The target is a bacterial OmpA family protein, possibly a single domain of it: MNYSDFDQNPDYVVETSNKQNDRPAGLEKKIITQLNINFNVNSVTIKSTQLDQLRQMAELMKTYPDTTVVIEGHTDSRGSATKNLEISRRRAQSIKKYFANTFGIAPERITAEGFGDTRPIASNATSEGRRKNRRVLVILYGNAEKP

The starting binder is a nanobody, numbered sequentially along its chain: QVQLVESGGGLVQAGGSLRLSCAASGNTRNILAMGWYRQTPGSQRELVATIEHEGGKYAGNTNYVDSVKGRFTISGDNAKNTVYLQMSSLKPEDTAVYYCNLLRLDDDTFIIPDYWGQGTQVTVSS

In silico complex, binder last:
Amino acid sequence: MNYSDFDQNPDYVVETSNKQNDRPAGLEKKIITQLNINFNVNSVTIKSTQLDQLRQMAELMKTYPDTTVVIEGHTDSRGSATKNLEISRRRAQSIKKYFANTFGIAPERITAEGFGDTRPIASNATSEGRRKNRRVLVILYGNAEKP
Amino acid sequence: QVQLVESGGGLVQAGGSLRLSCAASGNTRNILAMGWYRQTPGSQRELVATIEHEGGKYAGNTNYVDSVKGRFTISGDNAKNTVYLQMSSLKPEDTAVYYCNLLRLDDDTFIIPDYWGQGTQVTVSS
Repeated sequence: MNYSDFDQNPDYVVETSNKQNDRPAGLEKKIITQLNINFNVNSVTIKSTQLDQLRQMAELMKTYPDTTVVIEGHTDSRGSATKNLEISRRRAQSIKKYFANTFGIAPERITAEGFGDTRPIASNATSEGRRKNRRVLVILYGNAEKP
Repeated sequence: QVQLVESGGGLVQAGGSLRLSCAASGNTRNILAMGWYRQTPGSQRELVATIEHEGGKYAGNTNYVDSVKGRFTISGDNAKNTVYLQMSSLKPEDTAVYYCNLLRLDDDTFIIPDYWGQGTQVTVSS
């Protein structure tokens, strides 16, 4: 009921996560929203607007207690794979701590994983592609029922 | 690199009041939030109250665990870089070690380190 009458929540079910055609009834959650935090070479990339978006996600989770969040850390391909995995895990864990410690979101509702450089979304051969790959994804999941 | 110093704990009768203080020093750039947590022996730390650092001040959103709503108030003093927990109508169940926490953004690594104080004991007698 917190949405306007014209604010239809489009079906954000991402078919790329649909590895099985038969889903258990009521057990699969849909992506409600996601935030992509990019890291630039010359600036603080977690800007006040991105912090506001994280706060908005946390407030949704407080309002809708059956929601969960997945936090994925990613790097570009520069540096060692071992260090990229470690840094990506630490970045994801940092956002988890922010949700839990600041907003009181139960830790069991928060999954934080690091993938290092293993899941690029753009070419690592270009500066712009590497910037796109240096990211943290924050993905909010909820039930398909409209509030 | 960040040092947190708690003060204001002690022994108080049920129904009484205490004010905890947490002064932050050192590298306090890019603070996201500060807060109070409590722990009894054999239990996990429990969030008590948090206050966001928004626009360079302790004036952002606050959050409280349900058991302290209406009894505890978190606030901050920007000039002293200090947050306070005003505790009123104290109950024996509030007896715990109270810890201060600070979250900041490290803009070189983009990690959000957290820092903890040493704790201050609050004991509420019936």

All structures and outcomes here come from computed predictions of the interface, and no affinity has been measured.

The first candidate is T50N/F110Q. In the binder's CDR2, T50 rests against the target's T102 and hydrogen bonds to its backbone, while F110 in CDR3 lies against the target's F39, V44 and R91. The pair is predicted to destabilize the complex. No reliable binding mode emerges, so there are no new contacts to inspect. Both replacements are polar amides that may suit these spots poorly, but their effects cannot be separated.

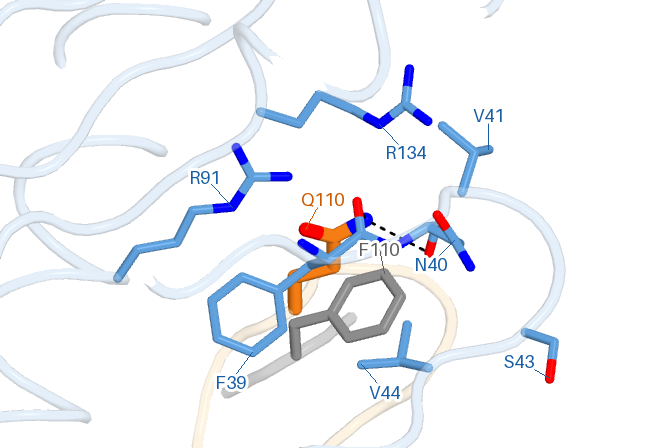
F110Q near the target's F39, V44 and R91, with the old side chain in gray, the new one in orange and target residues in blue. These views use one predicted model apiece and draw its polar contacts as dashes; a bond that most other predictions lack is treated as absent in the text.

Next comes L32N/D107G, again on the starting design. L32 in CDR1 touches the target's L51 and Y98, and D107 in CDR3 touches its V44. This candidate is predicted to bind worse, and its placement is uncertain. Asparagine may be a poor partner for a hydrophobic patch, or glycine may loosen CDR3.

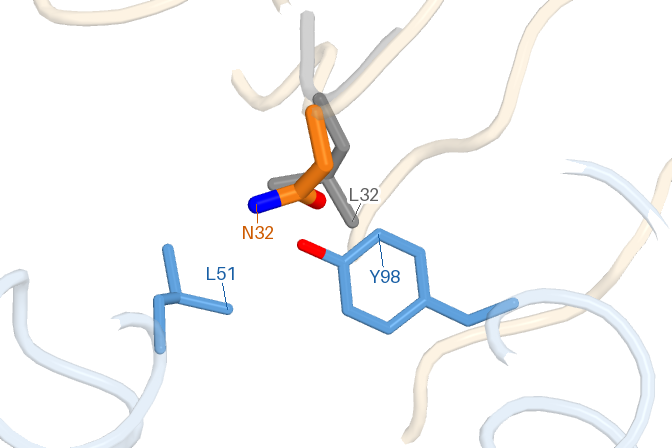
L32N, laid onto the earlier design's pose, beside the target's L51 and Y98.

L32Y changes only the leucine that meets the target's L51 and Y98. The prediction is again for worse binding, with no dependable pose. Tyrosine may be too bulky here, and together with the asparagine result this suggests a preference for a medium-sized, nonpolar side chain.

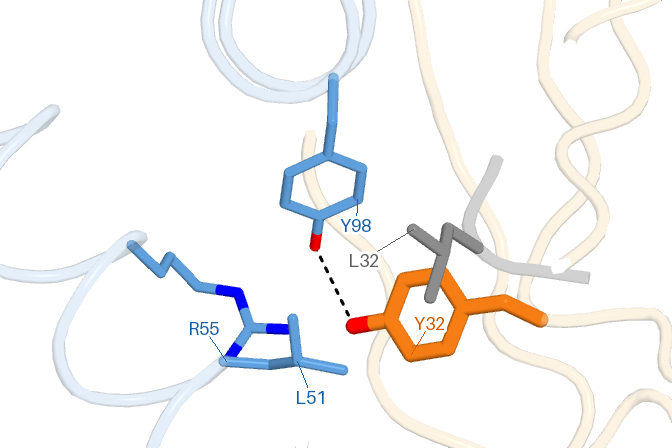
L32Y with the target's L51, R55 and Y98.

T109W/F110L alters neighbors in CDR3. T109 makes a backbone hydrogen bond with the target's R91, and F110 covers its F39, V44 and R91. These mutations are predicted to destabilize the complex. The modelled nanobody finds no settled position. A large tryptophan could crowd the loop, though the leucine may also contribute.

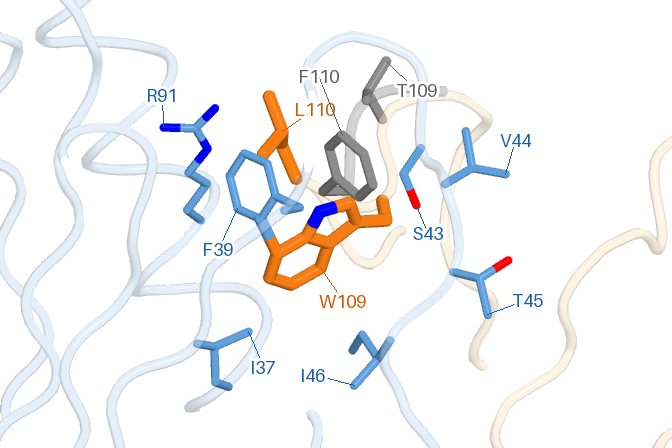
T109W/F110L near the target's F39, V44 and R91.

N101S/I111M replaces the binder's N101, which only grazes the target's own N101, and I111, which leans on the target's R90 and R91. Worse binding is predicted, and the pose is too uncertain to read. Flexible methionine may fit the arginine stems less well than branched isoleucine, or the serine may alter the base of CDR3.

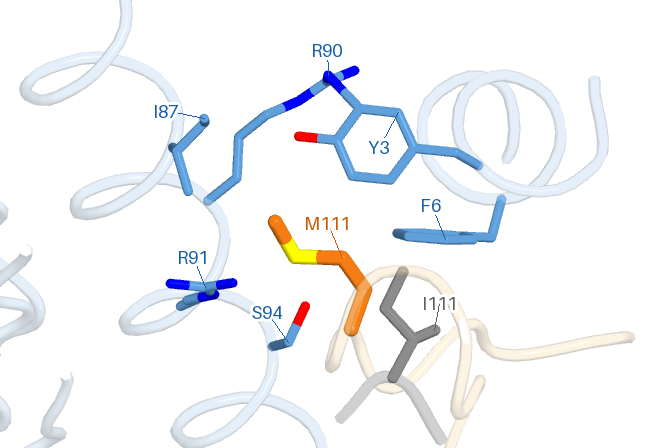
I111M beside the target's I87, R90 and R91.

L103F/D107N also changes CDR3, where L103 touches the target's Y98 and D107 touches its V44. This candidate is predicted to bind far better and becomes the best design so far. The binder's new F103 reaches K97, Y98 and N101 along a target helix, while N107 lies against the target's T45. The broad ring plausibly covers more of the helix than leucine can, although this pair alone cannot show which mutation matters.

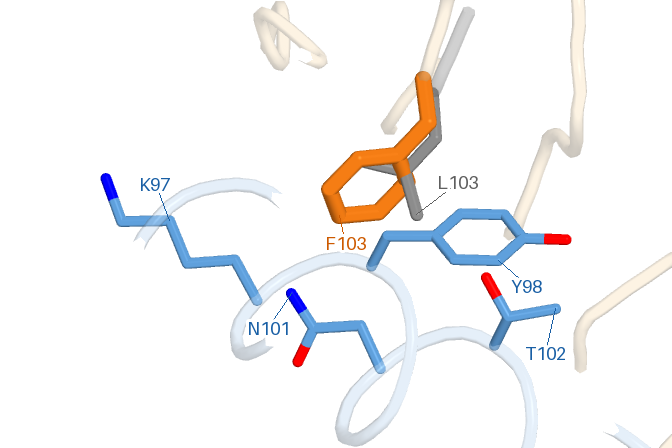
L103F against the target's K97, Y98, N101 and T102.

Building on that design, F103Y/I112Q changes the ring that spans the target's K97, Y98 and N101, along with I112, which now contacts its S94, I95 and Y98 and makes a backbone hydrogen bond with S94. The complex is predicted to be strongly destabilized, and no credible pose remains. Both mutations add polar groups where nonpolar side chains meet the helix, which may cost more in lost hydration than it repays.

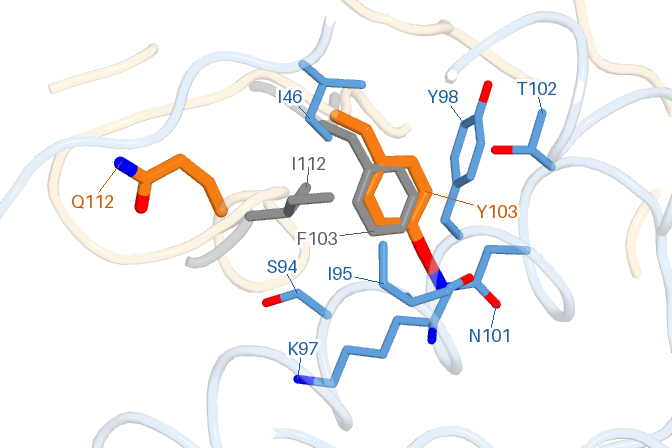
F103Y/I112Q near the target's S94, I95, K97, Y98 and N101.

In A33S/D108E, the CDR1 alanine sits against the target's T102, while the CDR3 aspartate has no lasting contact with the target. The pair is predicted to stabilize the complex, and both mutations carry forward. S33 keeps the contact with T102 and adds a hydrogen bond to it, while E108 remains unengaged. Elsewhere, the binder's E52 gains contact with the target's F103, and its Y37 loses a hydrogen bond to the backbone of the target's N101. A small hydroxyl beside a threonine is an appealing explanation, but the serine is not tested alone.

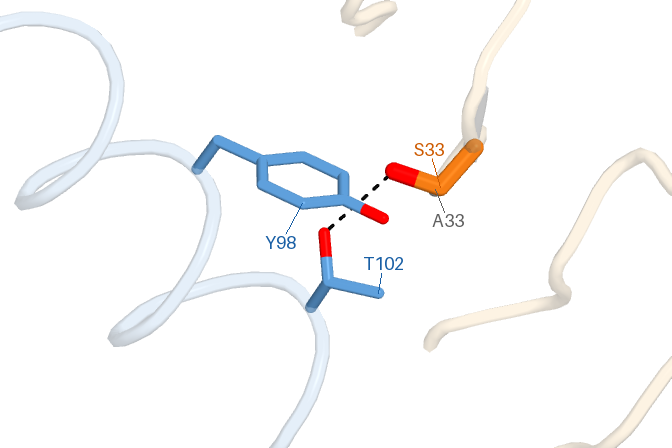
A33S beside the target's Y98 and T102.

F103L returns the binder's original leucine in place of the ring touching the target's K97, Y98 and N101. Predicted binding becomes far worse. Leucine reaches only Y98, and the binder's I112 loses the target's I95, though Y37 regains its bond to the target's backbone. This single mutation isolates the value of the phenylalanine, which probably both covers the helix and helps seat the rest of CDR3.

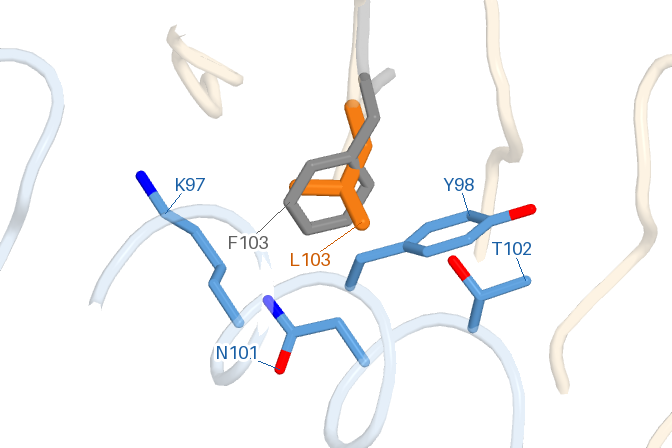
F103L with the target's K97, Y98, N101 and T102.

E52D shortens a CDR2 glutamate that forms a salt bridge with the target's R55 and rests against the target's F103. It is predicted to destabilize the complex severely. The aspartate keeps the salt bridge but no longer touches the phenylalanine, and the binder's S33 loses its packing against the target's T102. The binder's N30, Y37 and N63 gain hydrogen bonds to the target's backbone, while Y37 gives up one to the target's N101 side chain. Charge alone seems insufficient: glutamate's extra carbon probably supplies reach and nonpolar contact.

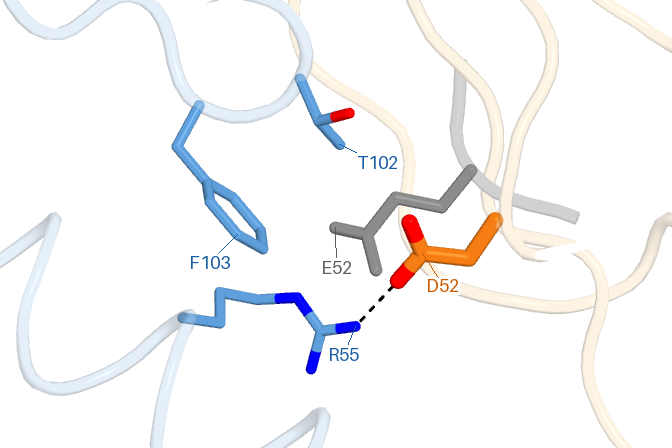
E52D near the target's R55, T102 and F103.

D114E lengthens an acidic CDR3 residue that lies against the target's K97 and forms a salt bridge with it. Predicted binding is essentially unchanged, so the best design so far keeps D114. The glutamate preserves the bridge and hydrogen bonds to the target's N101, and the binder's N30 bonds to the backbone of the target's V44. A flexible lysine can presumably accommodate either length of acid, and the added bonds bring no clear benefit.

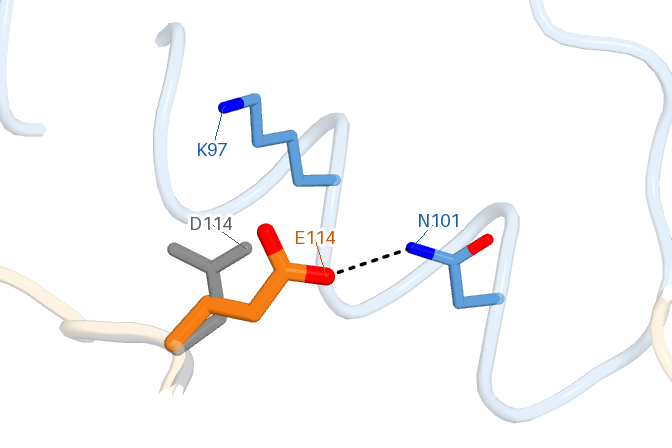
D114E with the target's K97 and N101.

F110G removes the ring that at this point touches the target's F39, N40 and R91. The candidate is predicted to bind better and takes over as the best design so far. Glycine merely brushes the target, but its neighbors gain: N107 makes a backbone-to-backbone hydrogen bond with the target's V44, and L105 now touches that valine too. The binder's Y37 also recovers its bond to the backbone of the target's N101. Removing bulk, or freeing the backbone, may let CDR3 settle against the target's loop. Glutamine and leucine, tried earlier alongside other mutations, would offer less of that freedom.

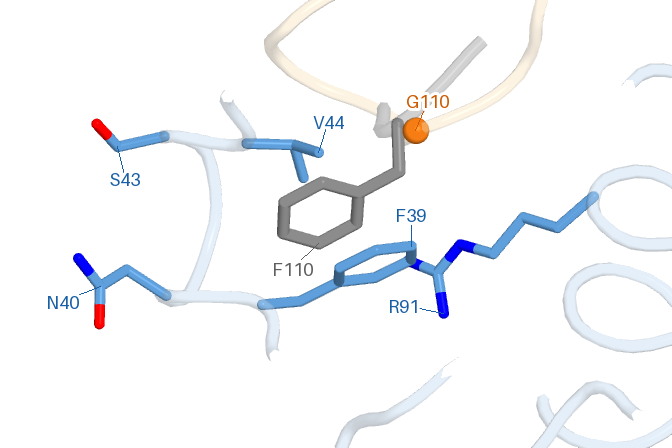
F110G near the target's F39, N40, V44 and R91.

F103I/I112H replaces the binder's phenylalanine over the target's K97, Y98 and N101, and its isoleucine against S94, I95 and Y98. Far worse binding is predicted, without a trustworthy pose. Isoleucine lacks the ring's breadth and histidine brings polarity to a largely nonpolar contact, so either could be responsible.

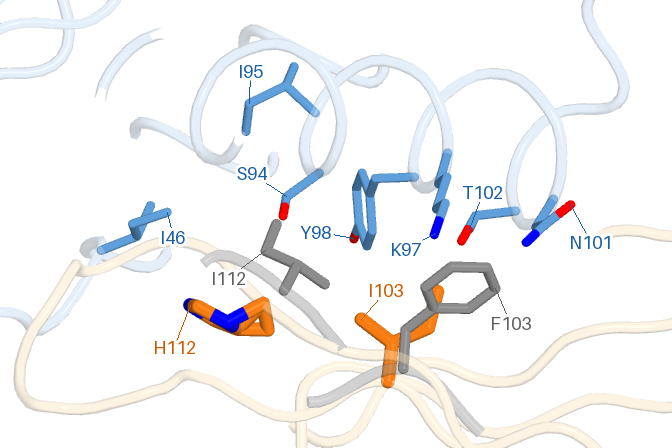
F103I/I112H near the target's S94, I95, K97, Y98 and N101.

T109D/G110K puts charges at the threonine whose backbone bonds with the target's R91 and at the glycine that skims its F39, V44, R91 and S94. The pair is predicted to destabilize the complex greatly. D109 keeps the backbone bond and K110 lies against F39, V44 and R91, but the nanobody shifts. Despite new contacts from its framework, N107 loses the backbone bond with the target's V44 and I111 loses the target's I87. Restored bulk at position 110 may push the loop away, although the aspartate could share the blame.

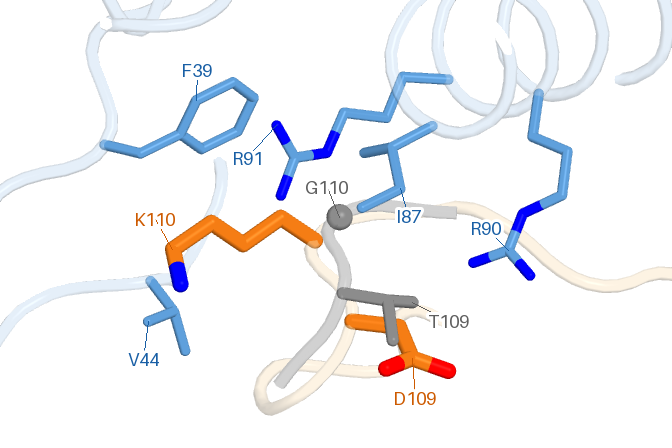
T109D/G110K with the target's F39, V44, I87, R90 and R91.

S33L/L105H changes the serine bonded to the target's T102 and the CDR3 leucine nestled against its V44, T45 and I46. This candidate is predicted to bind much worse. H105 keeps those neighbors and adds a hydrogen bond to the V44 backbone, while L33 touches T102 without bonding to it. The pose moves, separating the binder's L32 from the target's L51 and breaking the bonds from Y37 and T50 to the target's backbone. One plausible reading is that leucine is too large for position 33, though the histidine's part is unresolved.

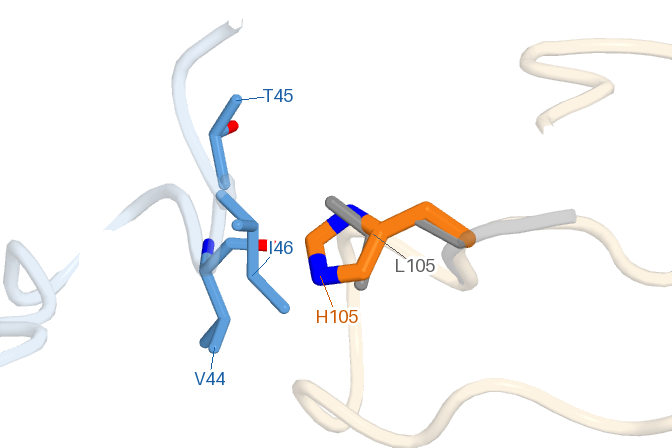
L105H beside the target's V44, T45 and I46.

N107P replaces the asparagine that touches the target's V44 and pairs with it backbone to backbone. The complex is predicted to be about as stable as before, and N107 stays. Proline makes backbone hydrogen bonds with both S43 and V44 of the target. Since proline has no backbone NH to donate, the position probably works through its carbonyl and the shape of the loop.

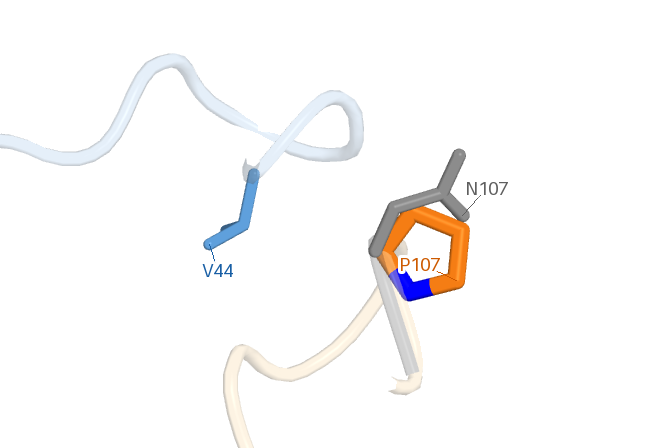
N107P next to the target's V44.

I112R/D114V alters the isoleucine against the target's S94, I95 and Y98 and the aspartate paired with its K97. Predicted binding worsens sharply, and no convincing pose is found. Valine cannot form the salt bridge, and arginine brings a positive charge to a nonpolar spot near that lysine, so both are plausible causes.

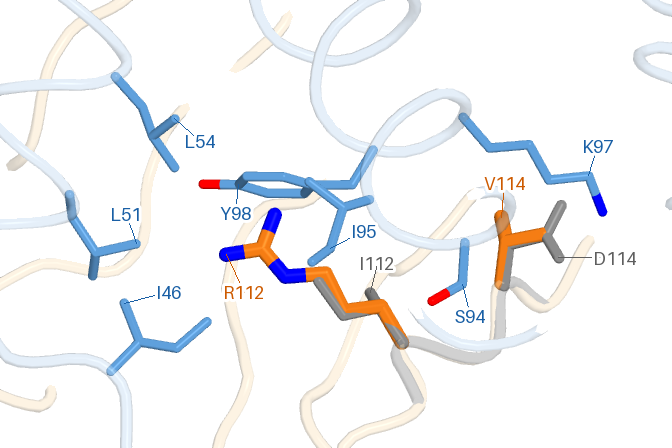
I112R/D114V, laid onto the earlier design's pose, near the target's S94, I95, K97 and Y98.

L105A trims the leucine that contacts the target's V44, T45 and I46. The mutation is predicted to destabilize the complex. Alanine holds no lasting contact, and although the binder's N107 picks up T45 and its I112 picks up I46, they apparently do not compensate. This target loop seems to need a nonpolar side chain long enough to reach it.

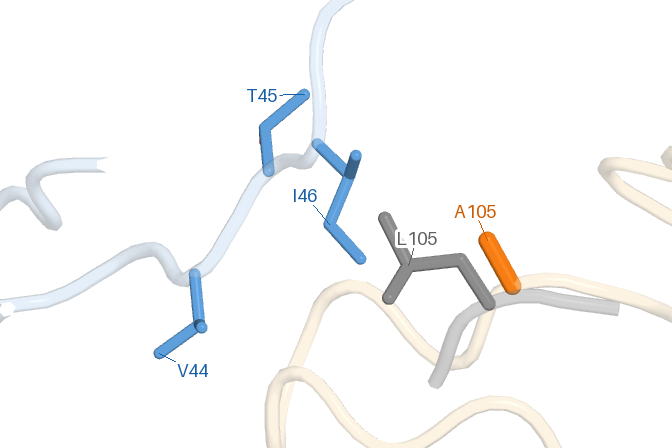
L105A with the target's V44, T45 and I46.

The best design overall carries A33S/L103F/D107N/D108E/F110G. It has a confidently modelled interface and is predicted to bind far better than the starting nanobody: QVQLVESGGGLVQAGGSLRLSCAASGNTRNILSMGWYRQTPGSQRELVATIEHEGGKYAGNTNYVDSVKGRFTISGDNAKNTVYLQMSSLKPEDTAVYYCNLFRLDNETGIIPDYWGQGTQVTVSS

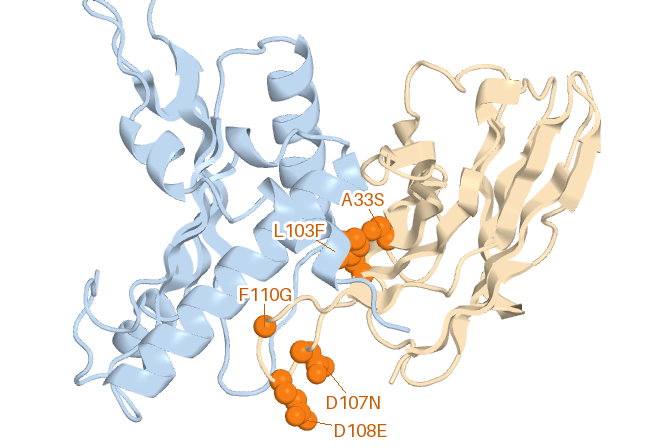
The whole final complex, with the target in pale blue, the binder in pale orange and the side chains that differ from the start as orange spheres.

The predictions favor a binder that covers the target's helix around Y98 and the neighboring loop around V44 with well-fitted nonpolar side chains. The clearest support is for phenylalanine at binder position 103, spanning the target's K97, Y98 and N101, and leucine at 105, against its V44, T45 and I46. Leucine at 32 is also favored. Isoleucines at 111 and 112 look worth keeping, though they were only changed together with other residues. Glycine is preferred at 110, apparently letting the backbone at 107 pair with the target's V44, and either asparagine or proline serves at 107.

Around this core, the predictions favor glutamate at binder position 52 to reach both R55 and F103 of the target, either acid at 114 for its K97, and, more tentatively, small hydroxyl residues at 33 and 50 beside its T102. They discourage shortening the side chains at 52, 103 or 105, adding bulk at 32 or 110, and putting polar or charged groups at 112. Extra hydrogen bonds are a poor guide on their own, since several candidates gain them with no improvement in predicted binding.